# Mutating a nanobody against an actinomycete DUF2218 protein

The target, a DUF2218 domain-containing protein from Actinomycetes: MTFVSEGTSATDRAERYGSQLVKHFTHKDLEGSWEDGRGFVRFSAGLASFTAAPDALRLRVEADSEEGVERLRDVVERHLVRFGTRDELTVTWSDSGSEN

The starting nanobody (VHH): QVQLVETGGGLVQPGGSLRLSCTASGFTVRDRPMRWVRQAPGKGLEWLSGILGLRGKTTYADSVKGRFTISRDNAKNTLYLQMNSLQPDDTAVYFCAAEADPDAAVLYPKNIKYYWGQGTQVTVSS

Folding the sequences together gives this model.
């Protein structure tokens, strides 16, 4: 059973922030990559993925439990907001339910 | 300096209610997972309830579900445990705890460290 949450952060610097997120976690020896405006980081709790659009960074987290999704969502949002303090970044999440 | 201070314990009759408070300093309660745990006389620690970071999702042990409610007031930087329908088996020292580093908990889930309060005694007796 897979739980999913999707988020959006409005910014015209999505490529910069997305790559910064991935590099931050890959420096901590997590598996991940960023290429062509898309990226991911694999945590033990699940997967975070990112897509840069011209006006937003799209975020997706998935895990095998609701707690896992909540934890991934919090980690990703906390780092993005901290990296984007100057731009006053925020993240809006929508719960899209579980996937099989 | 991180500090957690529990208050609200005391003596209550069976069937009664108490509200425990845990006031945090040195961090914002909104920013980290927190939990309530108790230790009955001669027993180990029993997890009761938790609240997760930014979205505030709550969880409960089956033994207290329906009777206990965890909540927080971010403006007062305080975590609460409302305890209803108390029974003698609920007699224990009640602790609040906060994850010391919620980012580390996602990266290294096998060794999660907590800040702990000093505990508050709850006694349920006639």

The site had two parts. A charged target helix carrying Glu70, Arg71, Asp74 and Arg78 faced the binder's CDR2 and part of CDR3. Beside it, a more hydrophobic patch around target Leu30 and Phe43 received binder Val106 and Leu107, also from CDR3.

All structures and effects here were computed rather than measured, with each effect resting on how a predicted interface scored. Numbering is sequential along each chain and follows no antibody scheme. Every mutation was in the binder, and "the baseline" means the best design up to that point.

## 1. Pro109Gly

Pro109Gly was predicted to bind better than the starting design and became the baseline. Both residues at this CDR3 position only grazed target Ser44. Nearby, however, binder Val106 gained backbone-to-backbone hydrogen bonds with target Ser44 and Ala45 and packed against the latter. Removing the rigid proline probably let the two loops line up.

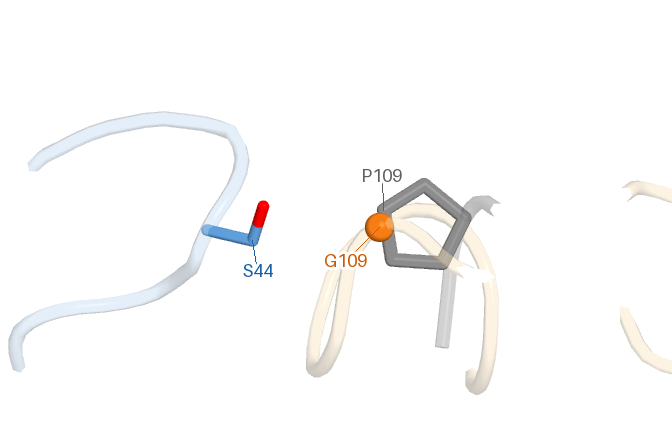
Pro109Gly beside target Ser44, with the old side chain in gray, the new one in orange and the target's residues in blue. Dashes in these pictures mark polar contacts in a single prediction; some don't hold up in repeat predictions, and the text doesn't count them.

## 2. Leu52Ile

Predicted affinity was higher with Leu52Ile, which was carried forward. In CDR2, leucine had only brushed target Glu67 and Glu70, whereas isoleucine packed against target Glu70, Arg71 and Asp74. Branching closer to the backbone seemed to suit the aliphatic stems of these charged residues. Binder Leu54 exchanged its contacts with target Asp74 for packing on Val81, and binder Lys57 lost a salt bridge to target Glu66.

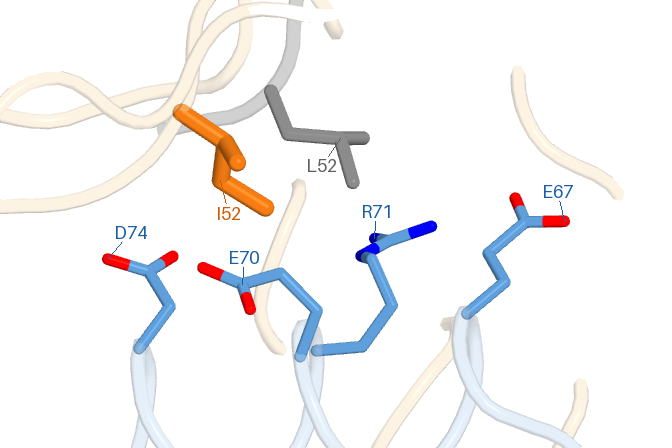
Leu52Ile with target Glu67, Glu70, Arg71 and Asp74.

## 3. Glu99Thr

Glu99Thr underperformed the baseline in silico. The CDR3 glutamate had formed a salt bridge with target Arg71, which the shorter, neutral threonine hardly reached. Binder Pro102 also lost its backbone hydrogen bond to that arginine. The missing charge pair was the likeliest cost.

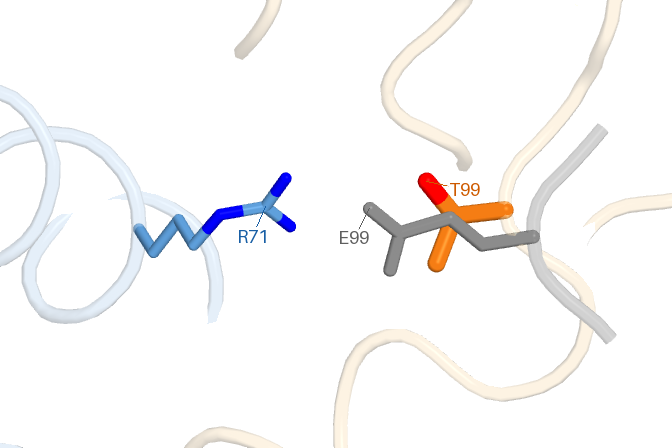
Glu99Thr next to target Arg71.

## 4. Ala105Pro

The predicted effect of Ala105Pro was positive, and it joined the baseline. Neither residue made more than marginal contact with target Arg71. Binder Pro102 gained packing against target Arg78 and lost its hydrogen bond to target Arg71, while binder Val106 lost contact with target Phe43. These exchanges did not clearly explain the gain, though proline may have steadied a useful CDR3 shape.

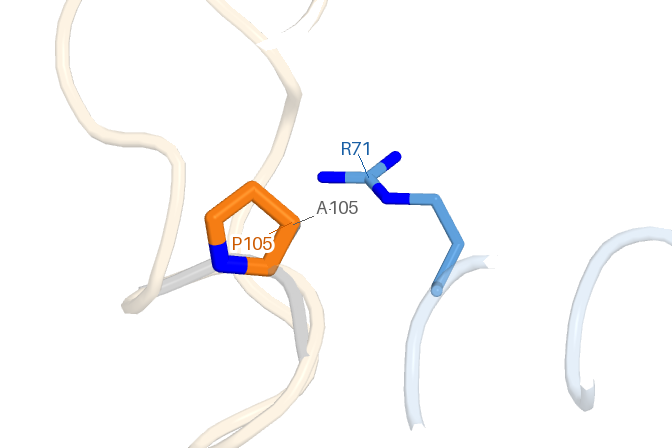
Ala105Pro near target Arg71.

## 5. Arg55Ser

With Arg55Ser, predicted affinity was lower. The CDR2 arginine had rested against target Trp93, despite lying near the like-charged target Arg73. Serine only skimmed target Glu70 and Asp74, and binder Ile52 came off target Arg71. That disturbance may have outweighed the new polar contacts, including a salt bridge from binder Lys57 to target Glu70.

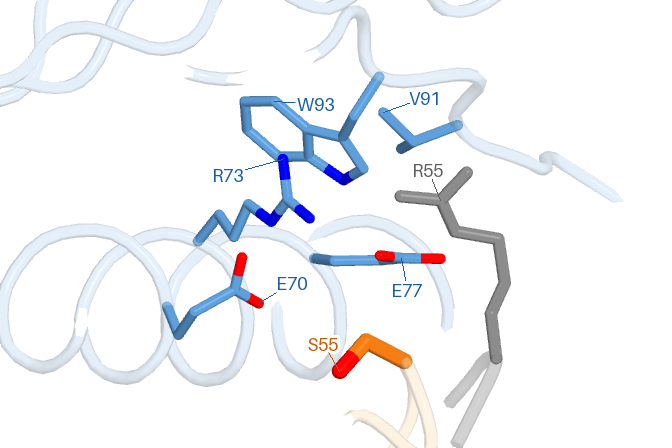
Arg55Ser with target Glu70, Arg73, Glu77, Val91 and Trp93.

## 6. Ile52Leu

Ile52Leu, a return to the starting residue, was predicted to bind far worse. Leucine still packed against target Glu70 and Arg71 but missed Asp74. Binder Leu54 regained its backbone hydrogen bond to target Asp74 and left target Val81. Since leucine and isoleucine are isomers, the result again pointed to side-chain shape.

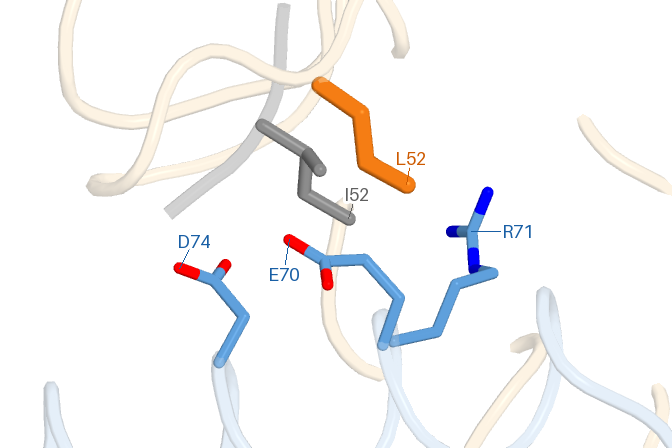
Ile52Leu with target Glu70, Arg71 and Asp74.

## 7. Gly109Pro

Gly109Pro, another reversion, had a strongly negative predicted effect. In this baseline, the glycine backbone was hydrogen-bonded to target Ser44. The proline design could not be placed reliably on the target, so its contacts were unknown. Proline restricts the backbone and lacks an amide hydrogen, and either property could have hindered pairing with the target loop.

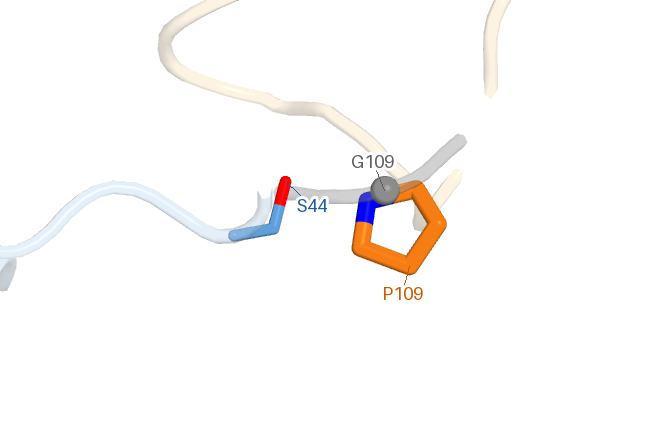
Gly109Pro shown with target Ser44.

## 8. Glu99Ile

Glu99Ile lowered predicted affinity. The salt bridge to target Arg71 disappeared, and isoleucine found no consistent contact of its own. A new bridge between binder Lys57 and target Glu70 did not compensate. With both a polar and a hydrophobic replacement falling short, the negative charge appeared to matter.

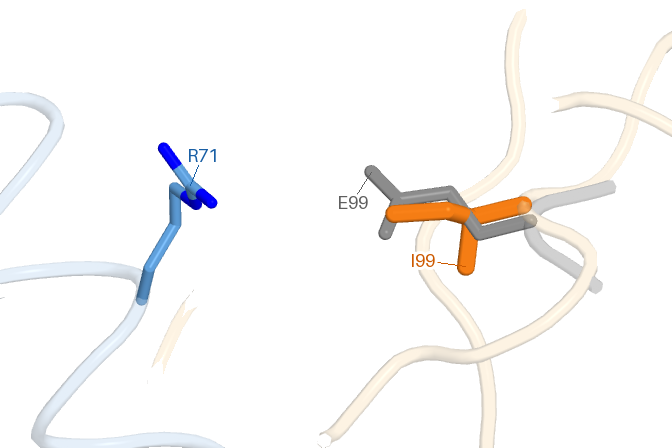
Glu99Ile alongside target Arg71.

## 9. Lys57Arg

Lys57Arg left predicted affinity about the same, so the baseline kept lysine. Both side chains packed against target Glu70. Arginine added a salt bridge to it but also brought positive charge near target Arg73, and the attraction and repulsion may have cancelled.

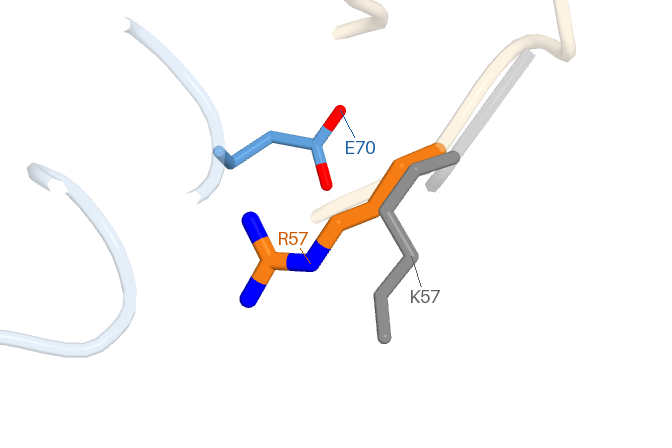
Lys57Arg beside target Glu70.

## 10. Gly53Val

Gly53Val underperformed by a wide margin in silico. Glycine had scarcely touched target Asp74, while valine packed against target Arg78. Its neighbors lost ground, however: binder Ile52 left target Arg71, and binder Leu54 left target Val81. The added bulk probably shifted CDR2 out of its close fit with the helix.

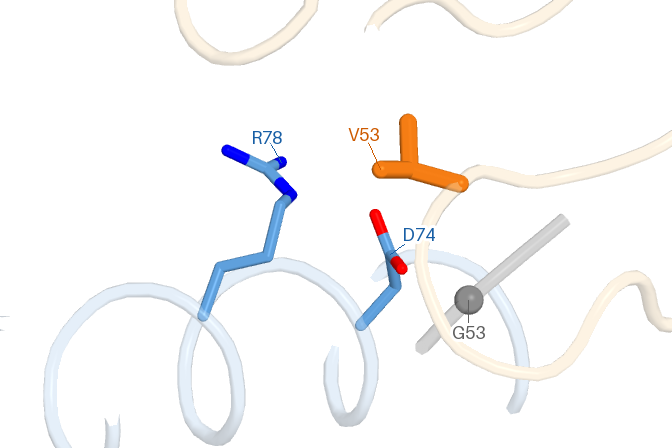
Gly53Val with target Asp74 and Arg78.

## 11. Ile52His

The Ile52His design was predicted to bind worse. Isoleucine's packing across target Glu70, Arg71 and Asp74 shrank to a glancing contact with Glu70, although binder Pro102 recovered its hydrogen bond to target Arg71. A flat, polar ring apparently could not fill the space as the branched aliphatic side chain had.

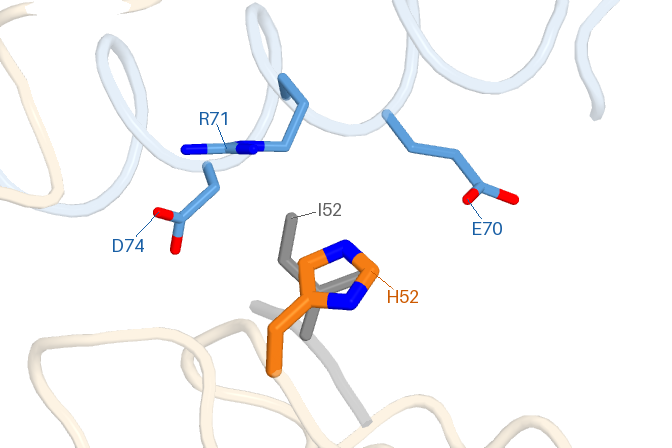
Ile52His near target Glu70, Arg71 and Asp74.

## 12. Tyr108Ile

Predicted affinity was much lower with Tyr108Ile. The CDR3 tyrosine had packed against target Leu30 and hydrogen-bonded to the backbone of target Lys28. Isoleucine, shorter and without a hydroxyl, only grazed target Leu30 and Ser44. Binder Gly109 also lost its hydrogen bond to target Ser44, suggesting that tyrosine had helped anchor the adjoining backbone.

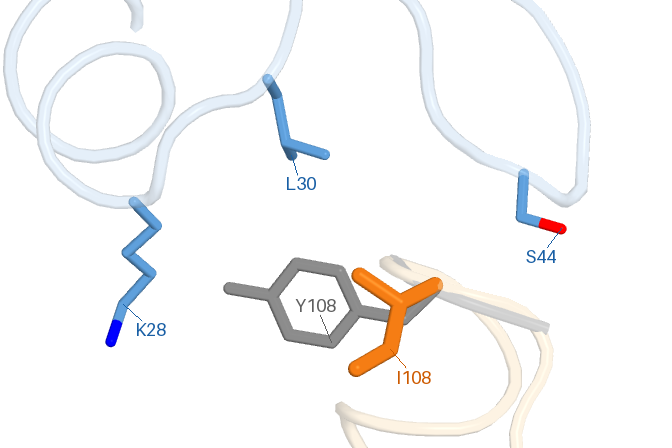
Tyr108Ile with target Lys28, Leu30 and Ser44.

## 13. Pro102Trp

Pro102Trp was predicted to bind far worse than the baseline. Proline had sat against target Arg78, but the tryptophan design gave no trustworthy arrangement of the complex. Crowding by the large ring or a change in CDR3 shape was plausible, though there were no reliable contacts to confirm either.

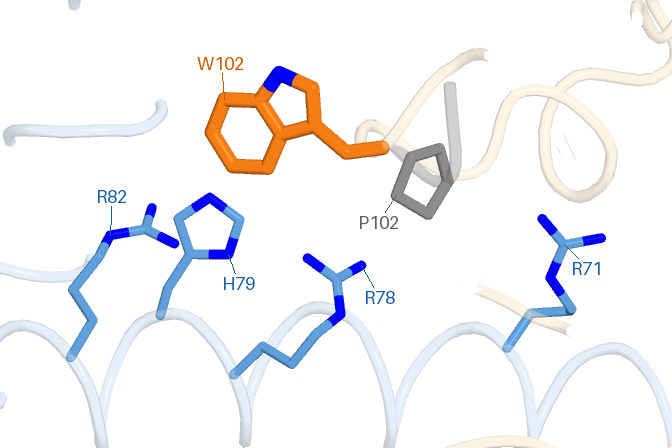
Pro102Trp laid onto the earlier design's pose, with target Arg71, Arg78, His79 and Arg82.

## 14. Pro33Val

Pro33Val, in CDR1, had a large negative predicted effect. Proline had barely reached target Arg71 and Asp74, and valine did pack against that arginine. But binder Ile52, Leu54 and Pro102 lost their packing on target Asp74, Val81 and Arg78, respectively. Binder Arg35 gained a salt bridge to target Glu67 while approaching the like-charged target Arg71. Proline seemed to support the placement of the other loops.

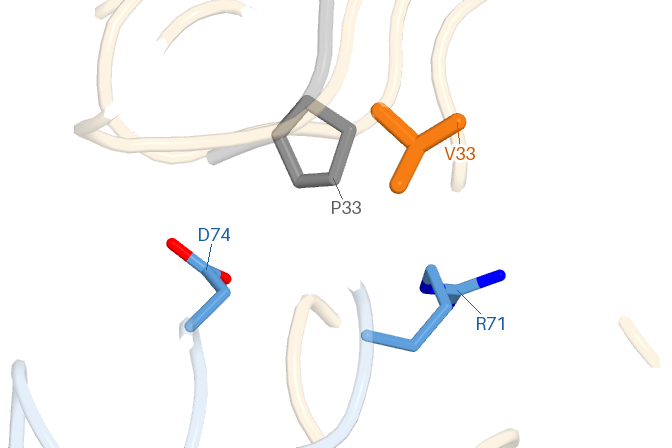
Pro33Val beside target Arg71 and Asp74.

## 15. Pro102Gly

Pro102Gly sharply lowered predicted affinity. Proline's packing against target Arg78 gave way to faint contacts with target Arg71, Val75 and Arg78. A new hydrogen bond from binder Arg55 to the backbone of target Val91 did not make up for it. Together with the tryptophan result, this suggested that the position needed proline's compact, rigid ring.

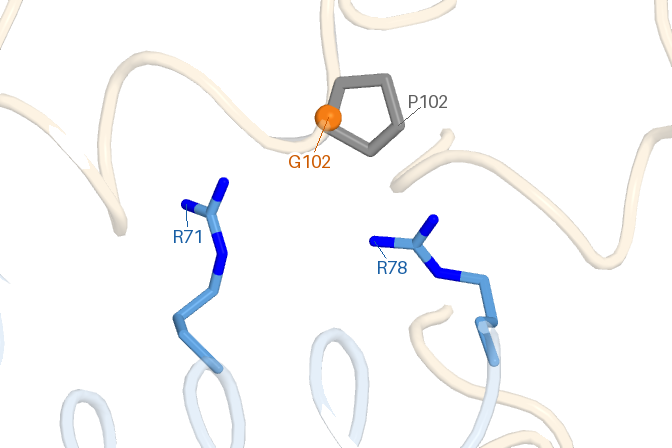
Pro102Gly with target Arg71 and Arg78.

## 16. Asp31Glu

The predicted effect of Asp31Glu was roughly neutral, and aspartate stayed. Both acids sat at the fringe of the interface, just within reach of target Arg78. The extra methylene in this CDR1 side chain produced no new interaction.

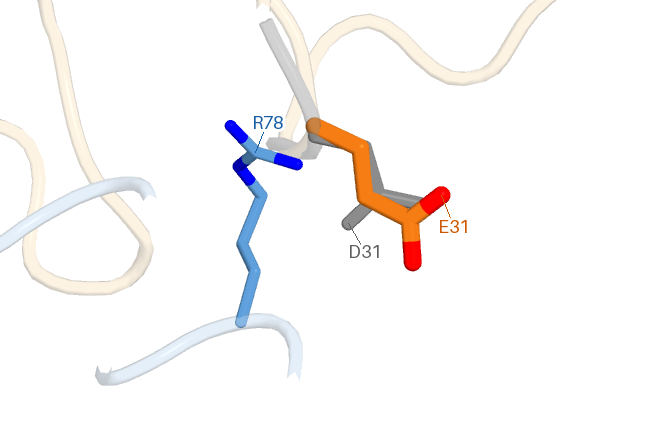
Asp31Glu near target Arg78.

## 17. Arg55Gly

Arg55Gly performed about as well as the baseline in silico and was not carried forward. Glycine made no lasting target contact, giving up both the packing on target Trp93 and the unfavorable approach to target Arg73. Binder Lys57 gained a salt bridge to target Glu70 as binder Ile52 lost its packing there. Arginine therefore looked dispensable, and its removal alone could not explain the serine result.

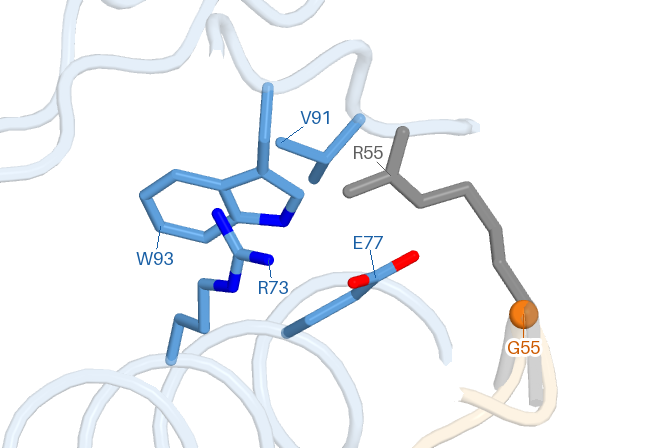
Arg55Gly with target Arg73, Glu77, Val91 and Trp93.

## 18. Gly53Asp

Gly53Asp was predicted to bind worse. Where glycine had hardly met target Asp74, aspartate packed against it, bringing two acids together. Binder Ile52 lost its packing on target Glu70, Arg71 and Asp74, even as binder Leu54 and Arg55 gained polar contacts. As with valine, a side chain here appeared to dislodge the neighboring isoleucine.

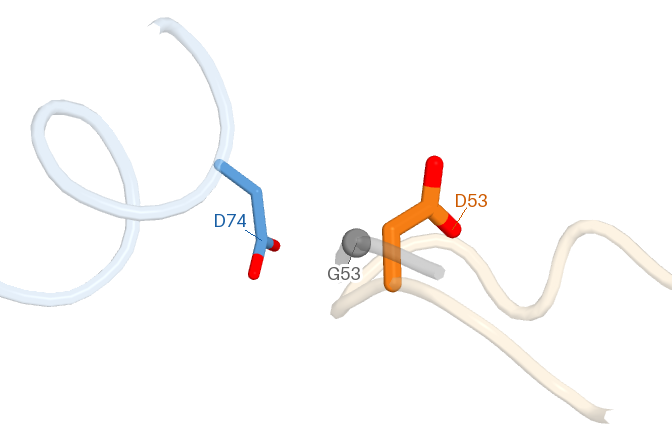
Gly53Asp next to target Asp74.

## 19. Pro33Tyr

Pro33Tyr heavily underperformed the baseline in silico. Unlike proline, tyrosine packed against target Arg71 and Asp74 and hydrogen-bonded to the latter. However, binder Ile52 lost its packing along the helix, and binder Arg35 again approached target Arg71. Both replacements at this position seemed to gain their contacts at the expense of more useful ones.

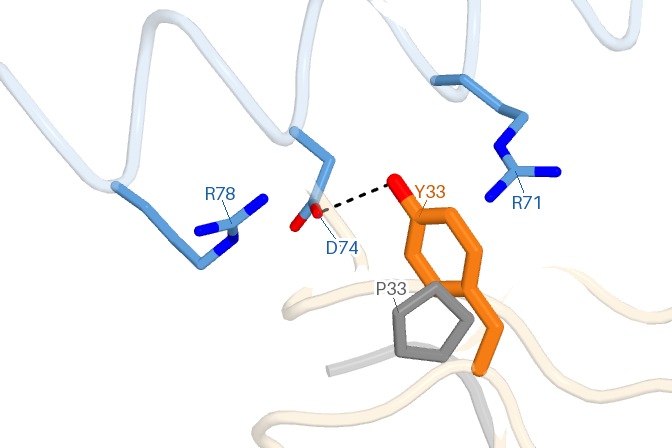
Pro33Tyr with target Arg71, Asp74 and Arg78.

## The resulting design

The best design was Leu52Ile+Ala105Pro+Pro109Gly. It was predicted to bind far better than the start, and its interface was modelled with confidence.

Its sequence: QVQLVETGGGLVQPGGSLRLSCTASGFTVRDRPMRWVRQAPGKGLEWLSGIIGLRGKTTYADSVKGRFTISRDNAKNTLYLQMNSLQPDDTAVYFCAAEADPDAPVLYGKNIKYYWGQGTQVTVSS

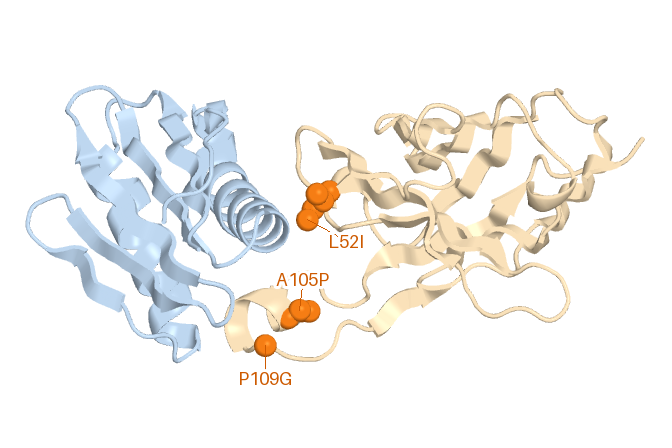
The whole final complex, with the target in pale blue, the binder in pale orange and the side chains that differ from the start as orange spheres.

## What this target wants from a binder

Along the target helix, the predictions favored compact packing backed by complementary charge. That meant isoleucine at binder position 52, proline at 102 against target Arg78, and glutamate at 99 opposite target Arg71. Binder Leu54 packed against target Glu77, Arg78 and Val81, and binder Asp103 formed a salt bridge with target Arg78, though neither was varied.

At the neighboring patch, they favored a CDR3 whose backbone could pair with target Ser44 and Ala45. Glycine at binder position 109 appeared to permit this, and tyrosine at 108 reached target Lys28 and Leu30. Proline at binder position 105 also helped, perhaps by shaping the loop. Binder Val106 and Leu107, both left unchanged, supplied hydrophobic packing and backbone hydrogen bonds.

The binder tolerated glutamate at 31, arginine at 57 and glycine, though not serine, at 55. The predictions disfavored proline at 109, leucine or histidine at 52, neutral residues at 99, isoleucine at 108, and every replacement tried for binder Pro33, Gly53 and Pro102. Larger side chains at 33 and 53 added contacts of their own, but each disturbed the packing of binder Ile52 and lowered predicted affinity.